# Substitutions in a minibinder against D-aminoacyl-tRNA deacylase

The target is D-aminoacyl-tRNA deacylase from an unclassified Candidatus Stahlbacteria organism.

Target sequence, possibly one domain of the protein: MIAVVQRVKEAYCSVDGKIVSRIGNGLLILIGVEKSDTIENVDRLAEKCVYLRCFGDNKGKMSLSLMDVGGECMVISQVTLLAGTSKGRRPDFSRASSPSSASEFYHKFIDAIKGYDISVKKGVFGAHMQIGLINDGPVTLILEG

Starting binder sequence: GDEAEAYAELIAEIIKREARKAAEKGDEFEATFKLLSASEDGNRVTLTYEFNGQEMRQTMILQ

Computed backbone of the complex, before any changes:
Amino acid sequence: MIAVVQRVKEAYCSVDGKIVSRIGNGLLILIGVEKSDTIENVDRLAEKCVYLRCFGDNKGKMSLSLMDVGGECMVISQVTLLAGTSKGRRPDFSRASSPSSASEFYHKFIDAIKGYDISVKKGVFGAHMQIGLINDGPVTLILEG
Amino acid sequence: GDEAEAYAELIAEIIKREARKAAEKGDEFEATFKLLSASEDGNRVTLTYEFNGQEMRQTMILQ
């Protein structure tokens, strides 16, 4: 399972020009579910995200986690996130999970983060979404579970 | 303007660097970044781009 993590002052998800979810200070997380993913991968990635030291302390050192600052989390499942170009021009989705399996692991990932008592907002699985954010940084990381 | 171009380059470079780190761990993650538009409004720089097919609207507030 792969996560693209961005530190935000705010983020939103919109579908058909309407906002369906919004967060303030925290993390925007785009996840891709792989065919080989297990619950252990989900739990490990969730732990990595909530303990990631990417928030500044009073001295500007990135020493604080989402847990430490009491931030929110927005989790977006993106099927195309694991698209490879395979040396060609066509996307290759061979490593991506099926839609039903991806939806299951997406919700398990959300539940895992909620288990840390983190406020979690989500997108609409399978919808054509527009994702907006105000950078807090920028700070962008790719994590693996 | 110059701020929007600098912000677009910064985001693209961060994404490419992080994708390379993931790929070196054997995850075969490839990042594609396609800038669609960039604008400046006062102290705000806003990019609209696609990242691996996901449309993103991303703002940096300059101080």
């Amino acid at each position: 399972m792969i996560a693209v993590v961005q530190r935000v002052k705010e983020a939103y998800c919109s579908v058909d020009g309407k906002i369906v979810s919004r967060i303030g200070n925290g993390l925007l997380i785009l996840i891709g579910v792989e065919k080989s993913d297990t619950i252990e991968n989900v739990d490990r990635l969730a732990e990595k995200c909530v303990y990631l030291r990417c928030f500044g302390d009073n001295k500007g050192k990135m020493s604080l986690s989402l847990m430490d600052v009491g931030g929110e989390c927005m989790v977006i499942s993106q099927v195309t996130l694991l698209a490879g170009t395979s040396k060609g021009r066509r996307p290759d989705f061979s490593r991506a999970s099926s839609p039903s399996s991806a939806s299951e692991f997406y919700h398990k990932f959300i539940d895992a983060i909620k288990g840390y008592d983190i406020s979690v907002k989500k997108g609409v699985f399978g919808a054509h979404m527009q994702i907006g954010l105000i950078n807090d940084g920028p700070v962008t990381l790719i994590l693996e579970g | 303007g110059d701020e929007a171009e600098a912000y677009a380059e910064l985001i693209a470079e961060i994404i490419k660097r992080e994708a390379r780190k993931a790929a070196e761990k054997g995850d075969e993650f490839e990042a594609t970044f396609k800038l669609l538009s960039a604008s400046e409004d006062g102290n705000r720089v806003t990019l609209t781009y696609e990242f691996n097919g996901q449309e993103m609207r991303q703002t940096m507030i300059l101080q």

Every structure and outcome here comes from computation, and none has been measured in an assay.

## Design 1: E18Y/I61F

E18Y/I61F is predicted to leave the binder weaker than its parent, the best design so far, here the starting sequence. E18, in the binder's first helix, lies against target L141 and I142 and hydrogen-bonds to the I142 backbone. Tyrosine loses that bond and reaches target I2, A3, V4 and L81. The pose shifts, taking binder L10 and I11 off target P138. In the third strand, F61 meets target I134 as isoleucine did. The helix change looks the likelier cause, though it is not isolated.

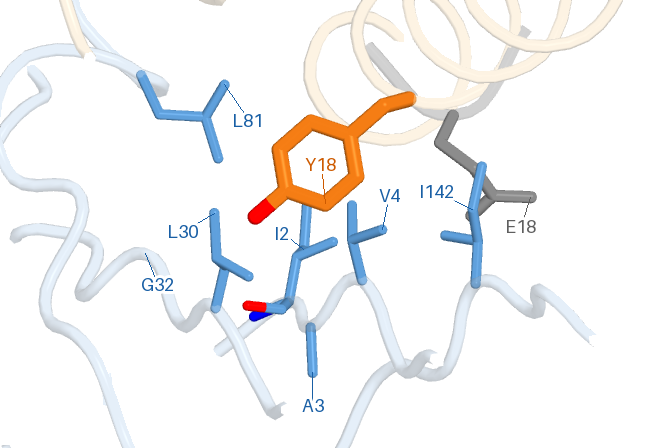
E18Y near target I2, V4, L81 and I142, with the old binder laid onto the new pose; the old side chain is gray, the new one orange and target residues blue. Dashes in these pictures mark polar contacts in a single prediction; some don't hold up in repeat predictions, and the text doesn't count them.

## Design 2: Y7E/R57Y

In silico, Y7E/R57Y should lower affinity for the target. Helix residue 7 trades its hydrogen bond to target N135 for one to T140. In the third strand, Y57 keeps the backbone pairing with target I131 and L133 and adds contact with Q130. The binder shifts, and its L10, I11 and I14 all leave target P138, a loss of nonpolar contact that may explain the result.

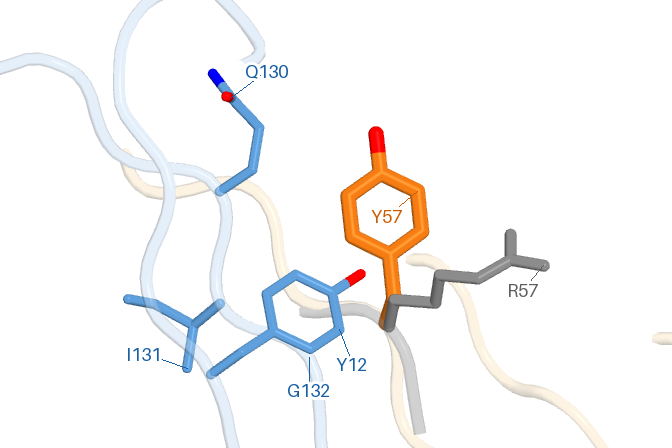
R57Y beside target Y12, Q130, I131 and G132.

## Design 3: K25R

The K25R variant probably binds more strongly, according to the prediction. The lysine, late in the binder's helix, merely rests against target E144. Arginine forms a salt bridge with E144 and a hydrogen bond to the target's I142 backbone, presumably because its broad guanidinium group can serve an acid and a carbonyl at once. This design becomes the parent.

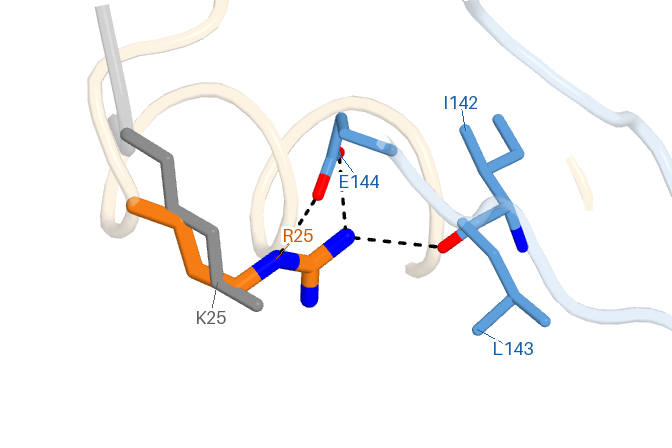
K25R with target I142, L143 and E144.

## Design 4: F29V

F29V is a predicted loss for binding. From the binder loop after the helix, F29 sits among target I2, L81 and I142. Valine keeps I2 and I142 but falls short of L81. Binder N52 also loses L81, and binder D27 its salt bridge to target R95. Despite new contacts nearby, the smaller side chain seems to underfill this hydrophobic patch.

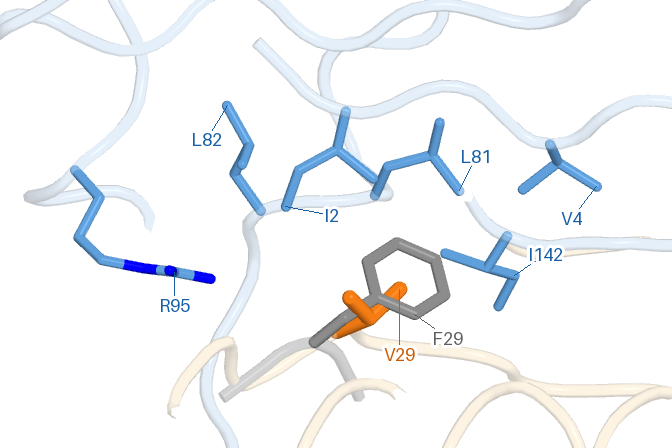
F29V among target I2, L81 and I142.

## Design 5: I14L

I14L leaves the binder about equally good in the prediction. In the helix, I14 touches target P138 and T140, whereas leucine touches only P138. The two isomers are similarly hydrophobic, and the T140 contact appears dispensable here. The parent keeps I14.

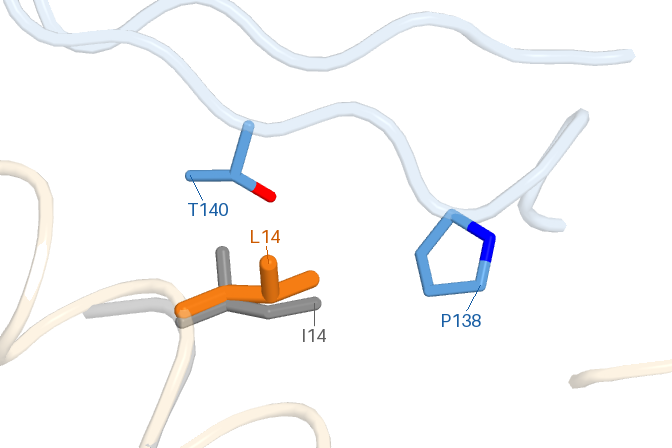
I14L next to target P138 and T140.

## Design 6: Q54D

In silico, Q54D should sharply lower affinity for the target. Q54, early in the binder's third strand, lies against target I131 and hydrogen-bonds to Q78 and the M129 backbone. The variant cannot be placed with confidence, so its contacts are unknown. Aspartate is shorter, charged and unable to donate hydrogen bonds from its side chain, which plausibly makes it a poor replacement.

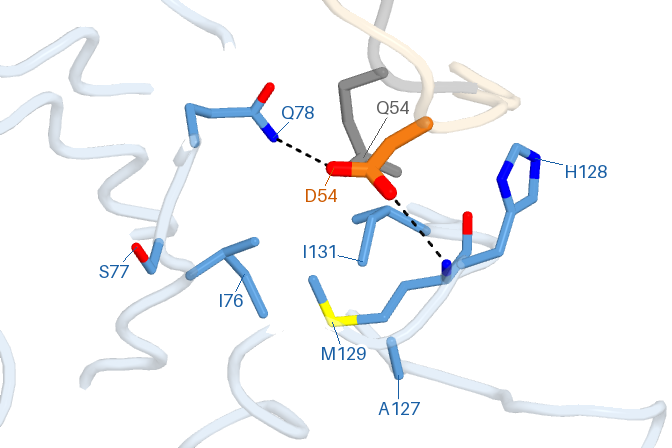
Q54D near target Q78, M129 and I131.

## Design 7: D27Y

The D27Y variant is expected to bind more strongly. In the binder loop, D27 makes a salt bridge to target R95 but sits close to the like charges of target E34 and E144. Tyrosine lies against I2, E34 and E144 and hydrogen-bonds to E34 and R95. It likely helps by removing repulsion and adding packing while still engaging the arginine. The new parent is K25R/D27Y.

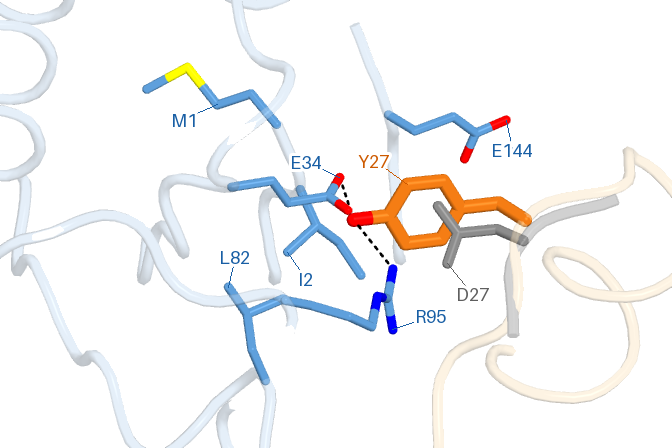
D27Y among target I2, E34, R95 and E144.

## Design 8: Y27W/E28S

Y27W/E28S is a computed loss for binding. In the same loop, tryptophan still covers target I2 and E144 but lacks tyrosine's hydrogen bonds to E34 and R95. S28 keeps the backbone bond that E28 made to target R95. The missing hydroxyl is the natural suspect, although the substitutions come together.

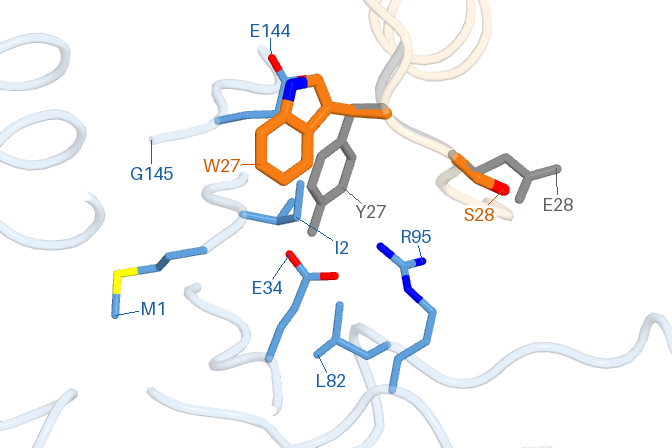
Y27W/E28S near target I2, E34, R95 and E144.

## Design 9: L10W/E30I

L10W/E30I leaves the binder much weaker in the model. Tryptophan extends the helix contact from target P138 to T140, while binder I11 and I14 lose P138. In the loop, E30 hydrogen-bonds to target T85 and the backbone of T85 and S86. Isoleucine replaces these with nonpolar contact along A83 to T85 and a backbone bond to A83. Crowding at the helix, lost polar bonds, or both could be responsible.

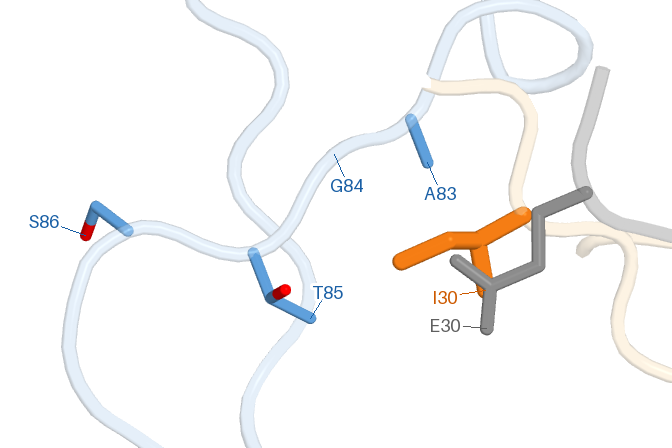
E30I along target A83, G84, T85 and S86.

## Design 10: E30P

In silico, E30P should reduce affinity for the target. Proline touches only target G84, giving up glutamate's hydrogen bonds to T85 and S86, and may also constrain the binder loop. Isoleucine lacked those same bonds, which suggests that this stretch of the target favors a polar partner.

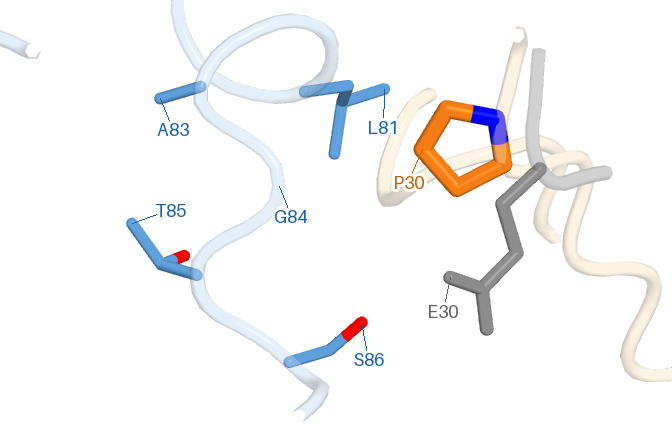
E30P beside target G84, T85 and S86.

## Design 11: I15Q/E18Y

The I15Q/E18Y variant is predicted to bind far less strongly. In the helix, I15 only grazes target I142, and glutamine finds no lasting partner. Y18 again forfeits the hydrogen bond to the target's I142 backbone and reaches toward I2 and V4. The pose shifts, and binder L10, I11 and I14 leave target P138. The resemblance to design 1 implicates the tyrosine, though Q15 may add to the cost.

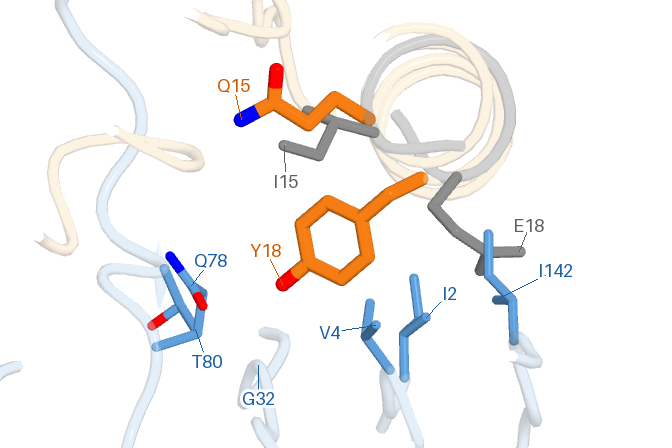
I15Q/E18Y near target I2, V4 and I142, with the old binder superposed on the new pose.

## Design 12: R57L

R57L is essentially binding-neutral in the prediction. Arginine and leucine both pair with target I131 and L133 through the backbone of the third strand, so the side chain appears to matter little. This hints that Y7E was the costlier half of design 2, although tyrosine at 57 was never tried alone. The parent keeps R57.

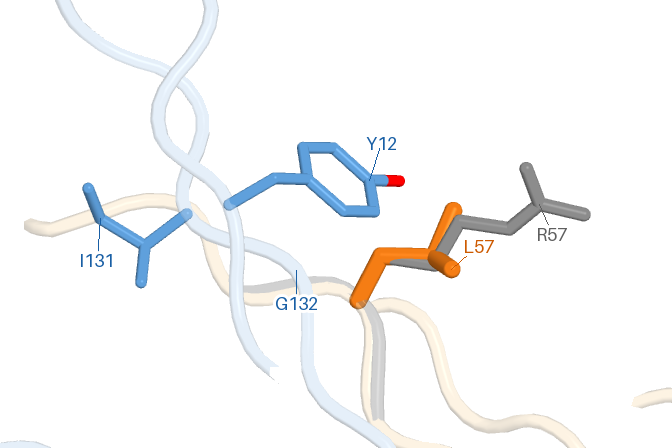
R57L beside target Y12, I131 and G132.

## Design 13: E28N

E28N leaves the binder about as good as before, by computation. This loop residue hydrogen-bonds to target R95 through its backbone, as glutamate, asparagine or, earlier, serine. That tolerance points further toward Y27W as the cause in design 8. E28N is not carried forward.

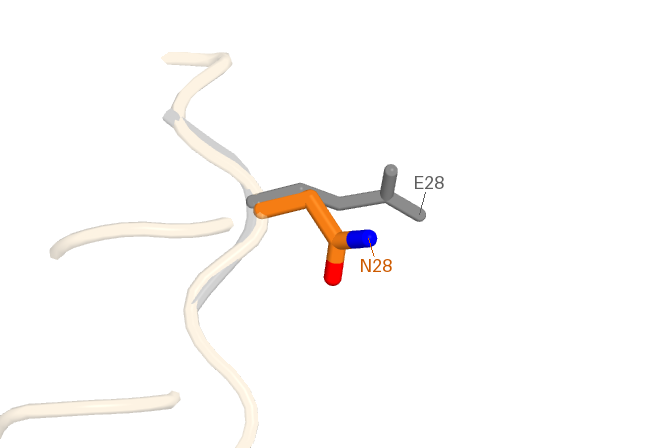
E28N, with no target residue close enough to be drawn.

## Design 14: E18T

In silico, E18T should greatly lower affinity for the target. In the parent, E18 lies along target T140, L141 and I142 and bonds to the I142 backbone. Threonine only brushes V4 and I142. Binder I11 and I14 lose target P138, and binder Y27 loses its bond to target R95. With both a smaller and a bulkier replacement unsettling the helix, glutamate's reach and hydrogen bond seem to hold it in place.

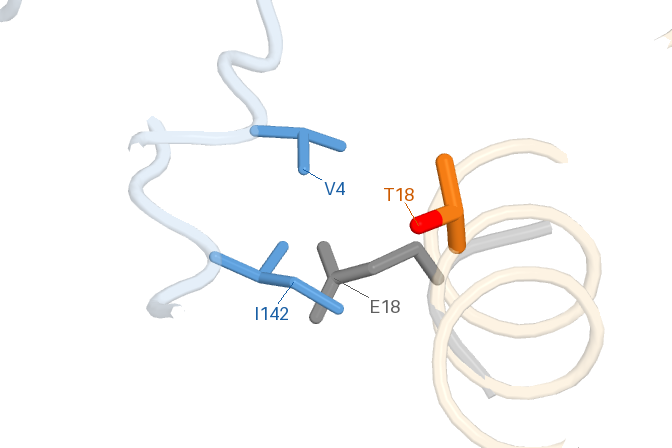
E18T near target V4 and I142, with the old binder superposed on the new pose.

## Design 15: T59Y

The T59Y variant probably binds less strongly, as modelled. In the third strand, T59 touches target I134 and pairs with the backbone of L133 and N135. Tyrosine gains a hydrogen bond to target Y12 but loses the N135 pairing. Binder Q58 also loses its bond to target Q6, and binder I61 leaves I134. The large ring seems to loosen this end of the paired strands.

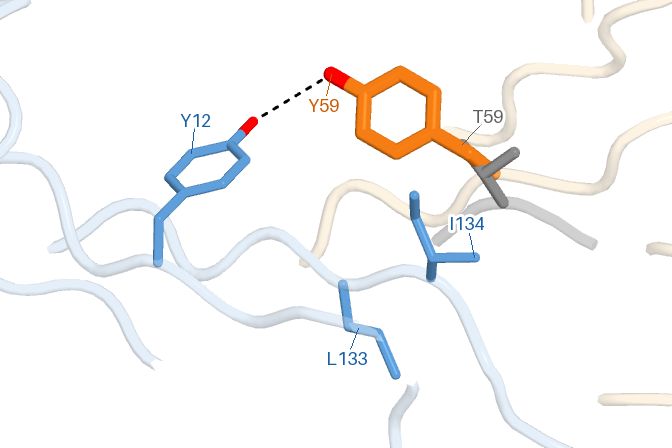
T59Y with target Y12, L133 and I134.

## Design 16: L10P

L10P is an expected loss for binding. Leucine rests on target P138, while proline makes no persistent contact. The hydrogen bonds from binder Y7 to target N135 and from binder Q58 to target Q6 also disappear. Proline has no amide hydrogen and may distort the helix, on top of removing a hydrophobic contact.

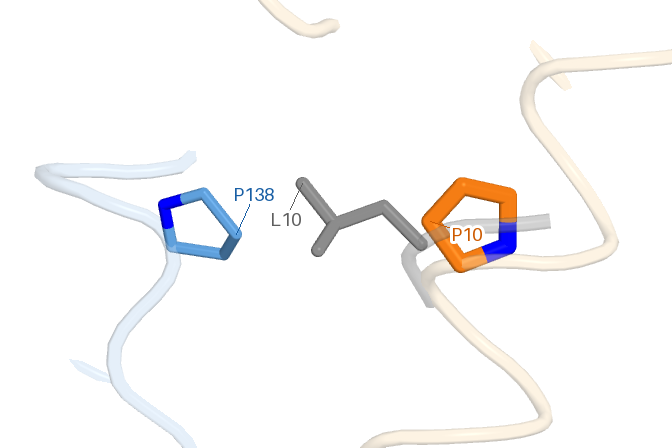
L10P opposite target P138.

## Design 17: F29Y

F29Y is predicted to leave the binder much weaker. Tyrosine retains the loop's contacts with target I2, L81 and I142 and even adds a hydrogen bond to the L81 backbone, while binder E18 loses target T140. These changes do not explain so large a drop. Burying a hydroxyl among hydrophobic side chains may cost more than the bond returns.

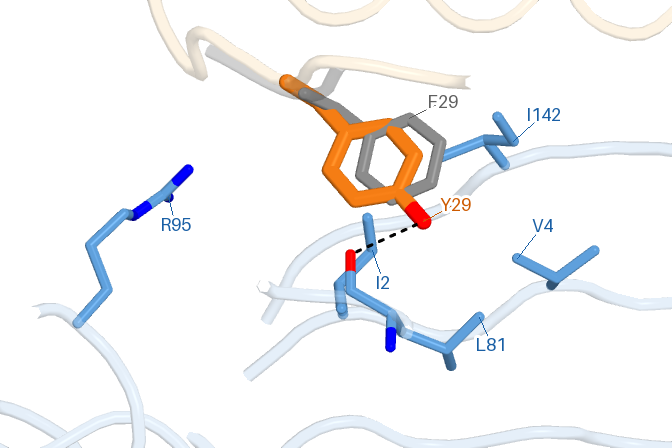
F29Y among target I2, V4, L81 and I142.

## Design 18: I14M/I15Y

In silico, I14M/I15Y should raise affinity for the target. Methionine keeps the helix on target P138 and T140 and adds V139. Where I15 scarcely reached target I142, tyrosine lies against V4 and T140 and hydrogen-bonds to Q6. The longer side chains seem to fill space between the helix and the target's strands, though neither can be credited alone. Both are carried into the new parent.

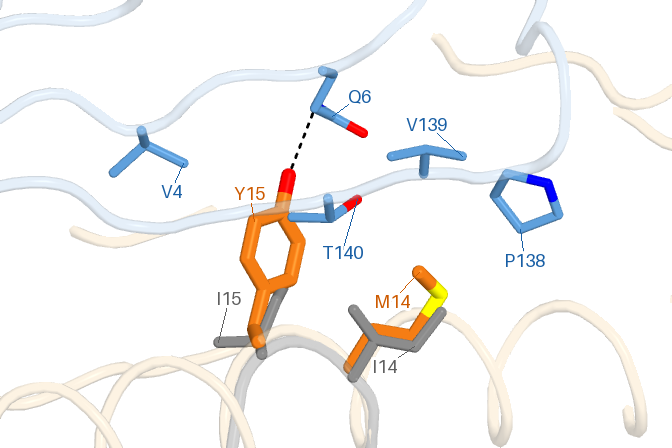
I14M/I15Y against target V4, Q6, P138, V139 and T140.

## Design 19: Q58E/M60F

The Q58E/M60F variant is expected to bind less strongly. In the third strand, Q58 hydrogen-bonds to target Q6 and N135, and glutamate keeps only the N135 bond. F60 meets target N135 and P138, where methionine hardly touched P138. Meanwhile binder Y7 loses its bond to N135, I11 leaves P138, and Y15 leaves target V4. Either the new charge or the added bulk could be disturbing the helix contacts.

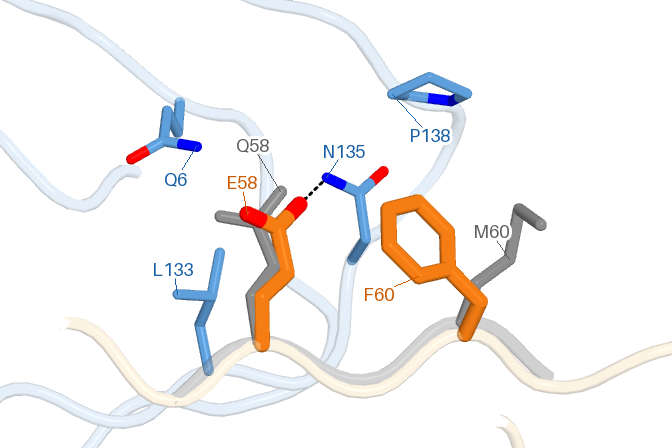
Q58E/M60F near target Q6, L133, N135 and P138.

## The best design

Design 18 is the best overall, carrying I14M/I15Y/K25R/D27Y. Its interface is modelled with confidence, and it is predicted to bind far better than the starting design.

Final binder sequence: GDEAEAYAELIAEMYKREARKAAERGYEFEATFKLLSASEDGNRVTLTYEFNGQEMRQTMILQ

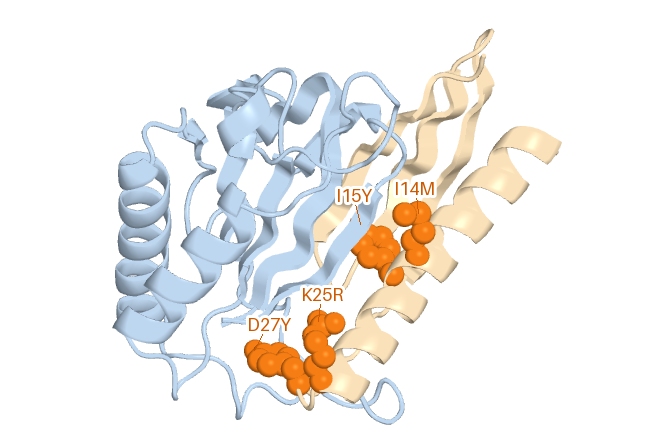
The whole final complex, with the target pale blue, the binder pale orange and side chains that differ from the start as orange spheres.

## What this target wants from a binder

The predictions favor a binder strand paired with target I131, L133 and N135 through the backbone of residues 55, 57 and 59. Binder position 57 tolerates leucine, but 59 does better with threonine than tyrosine. Glutamine is favored at 54, facing target Q78 and M129, and probably at 58, facing Q6 and N135. Acids are best avoided at both, especially 54.

In the binder's helix, they favor aliphatic side chains at 10, 11 and 14 over target P138, with M14 and Y15 together extending the contact to V139, V4 and Q6. Position 18 wants glutamate bonded to the target's I142 backbone, and 25 wants arginine against target E144. Proline at 10 is disfavored, and every design that pulls helix residues off P138 fares worse.

In the binder's loop, the predictions favor tyrosine at 27 between target E34 and R95, phenylalanine at 29 among target I2, L81 and I142, and glutamate at 30 beside target T85. Position 28 appears permissive. The choices to avoid are aspartate at 27, valine or tyrosine at 29, and proline at 30.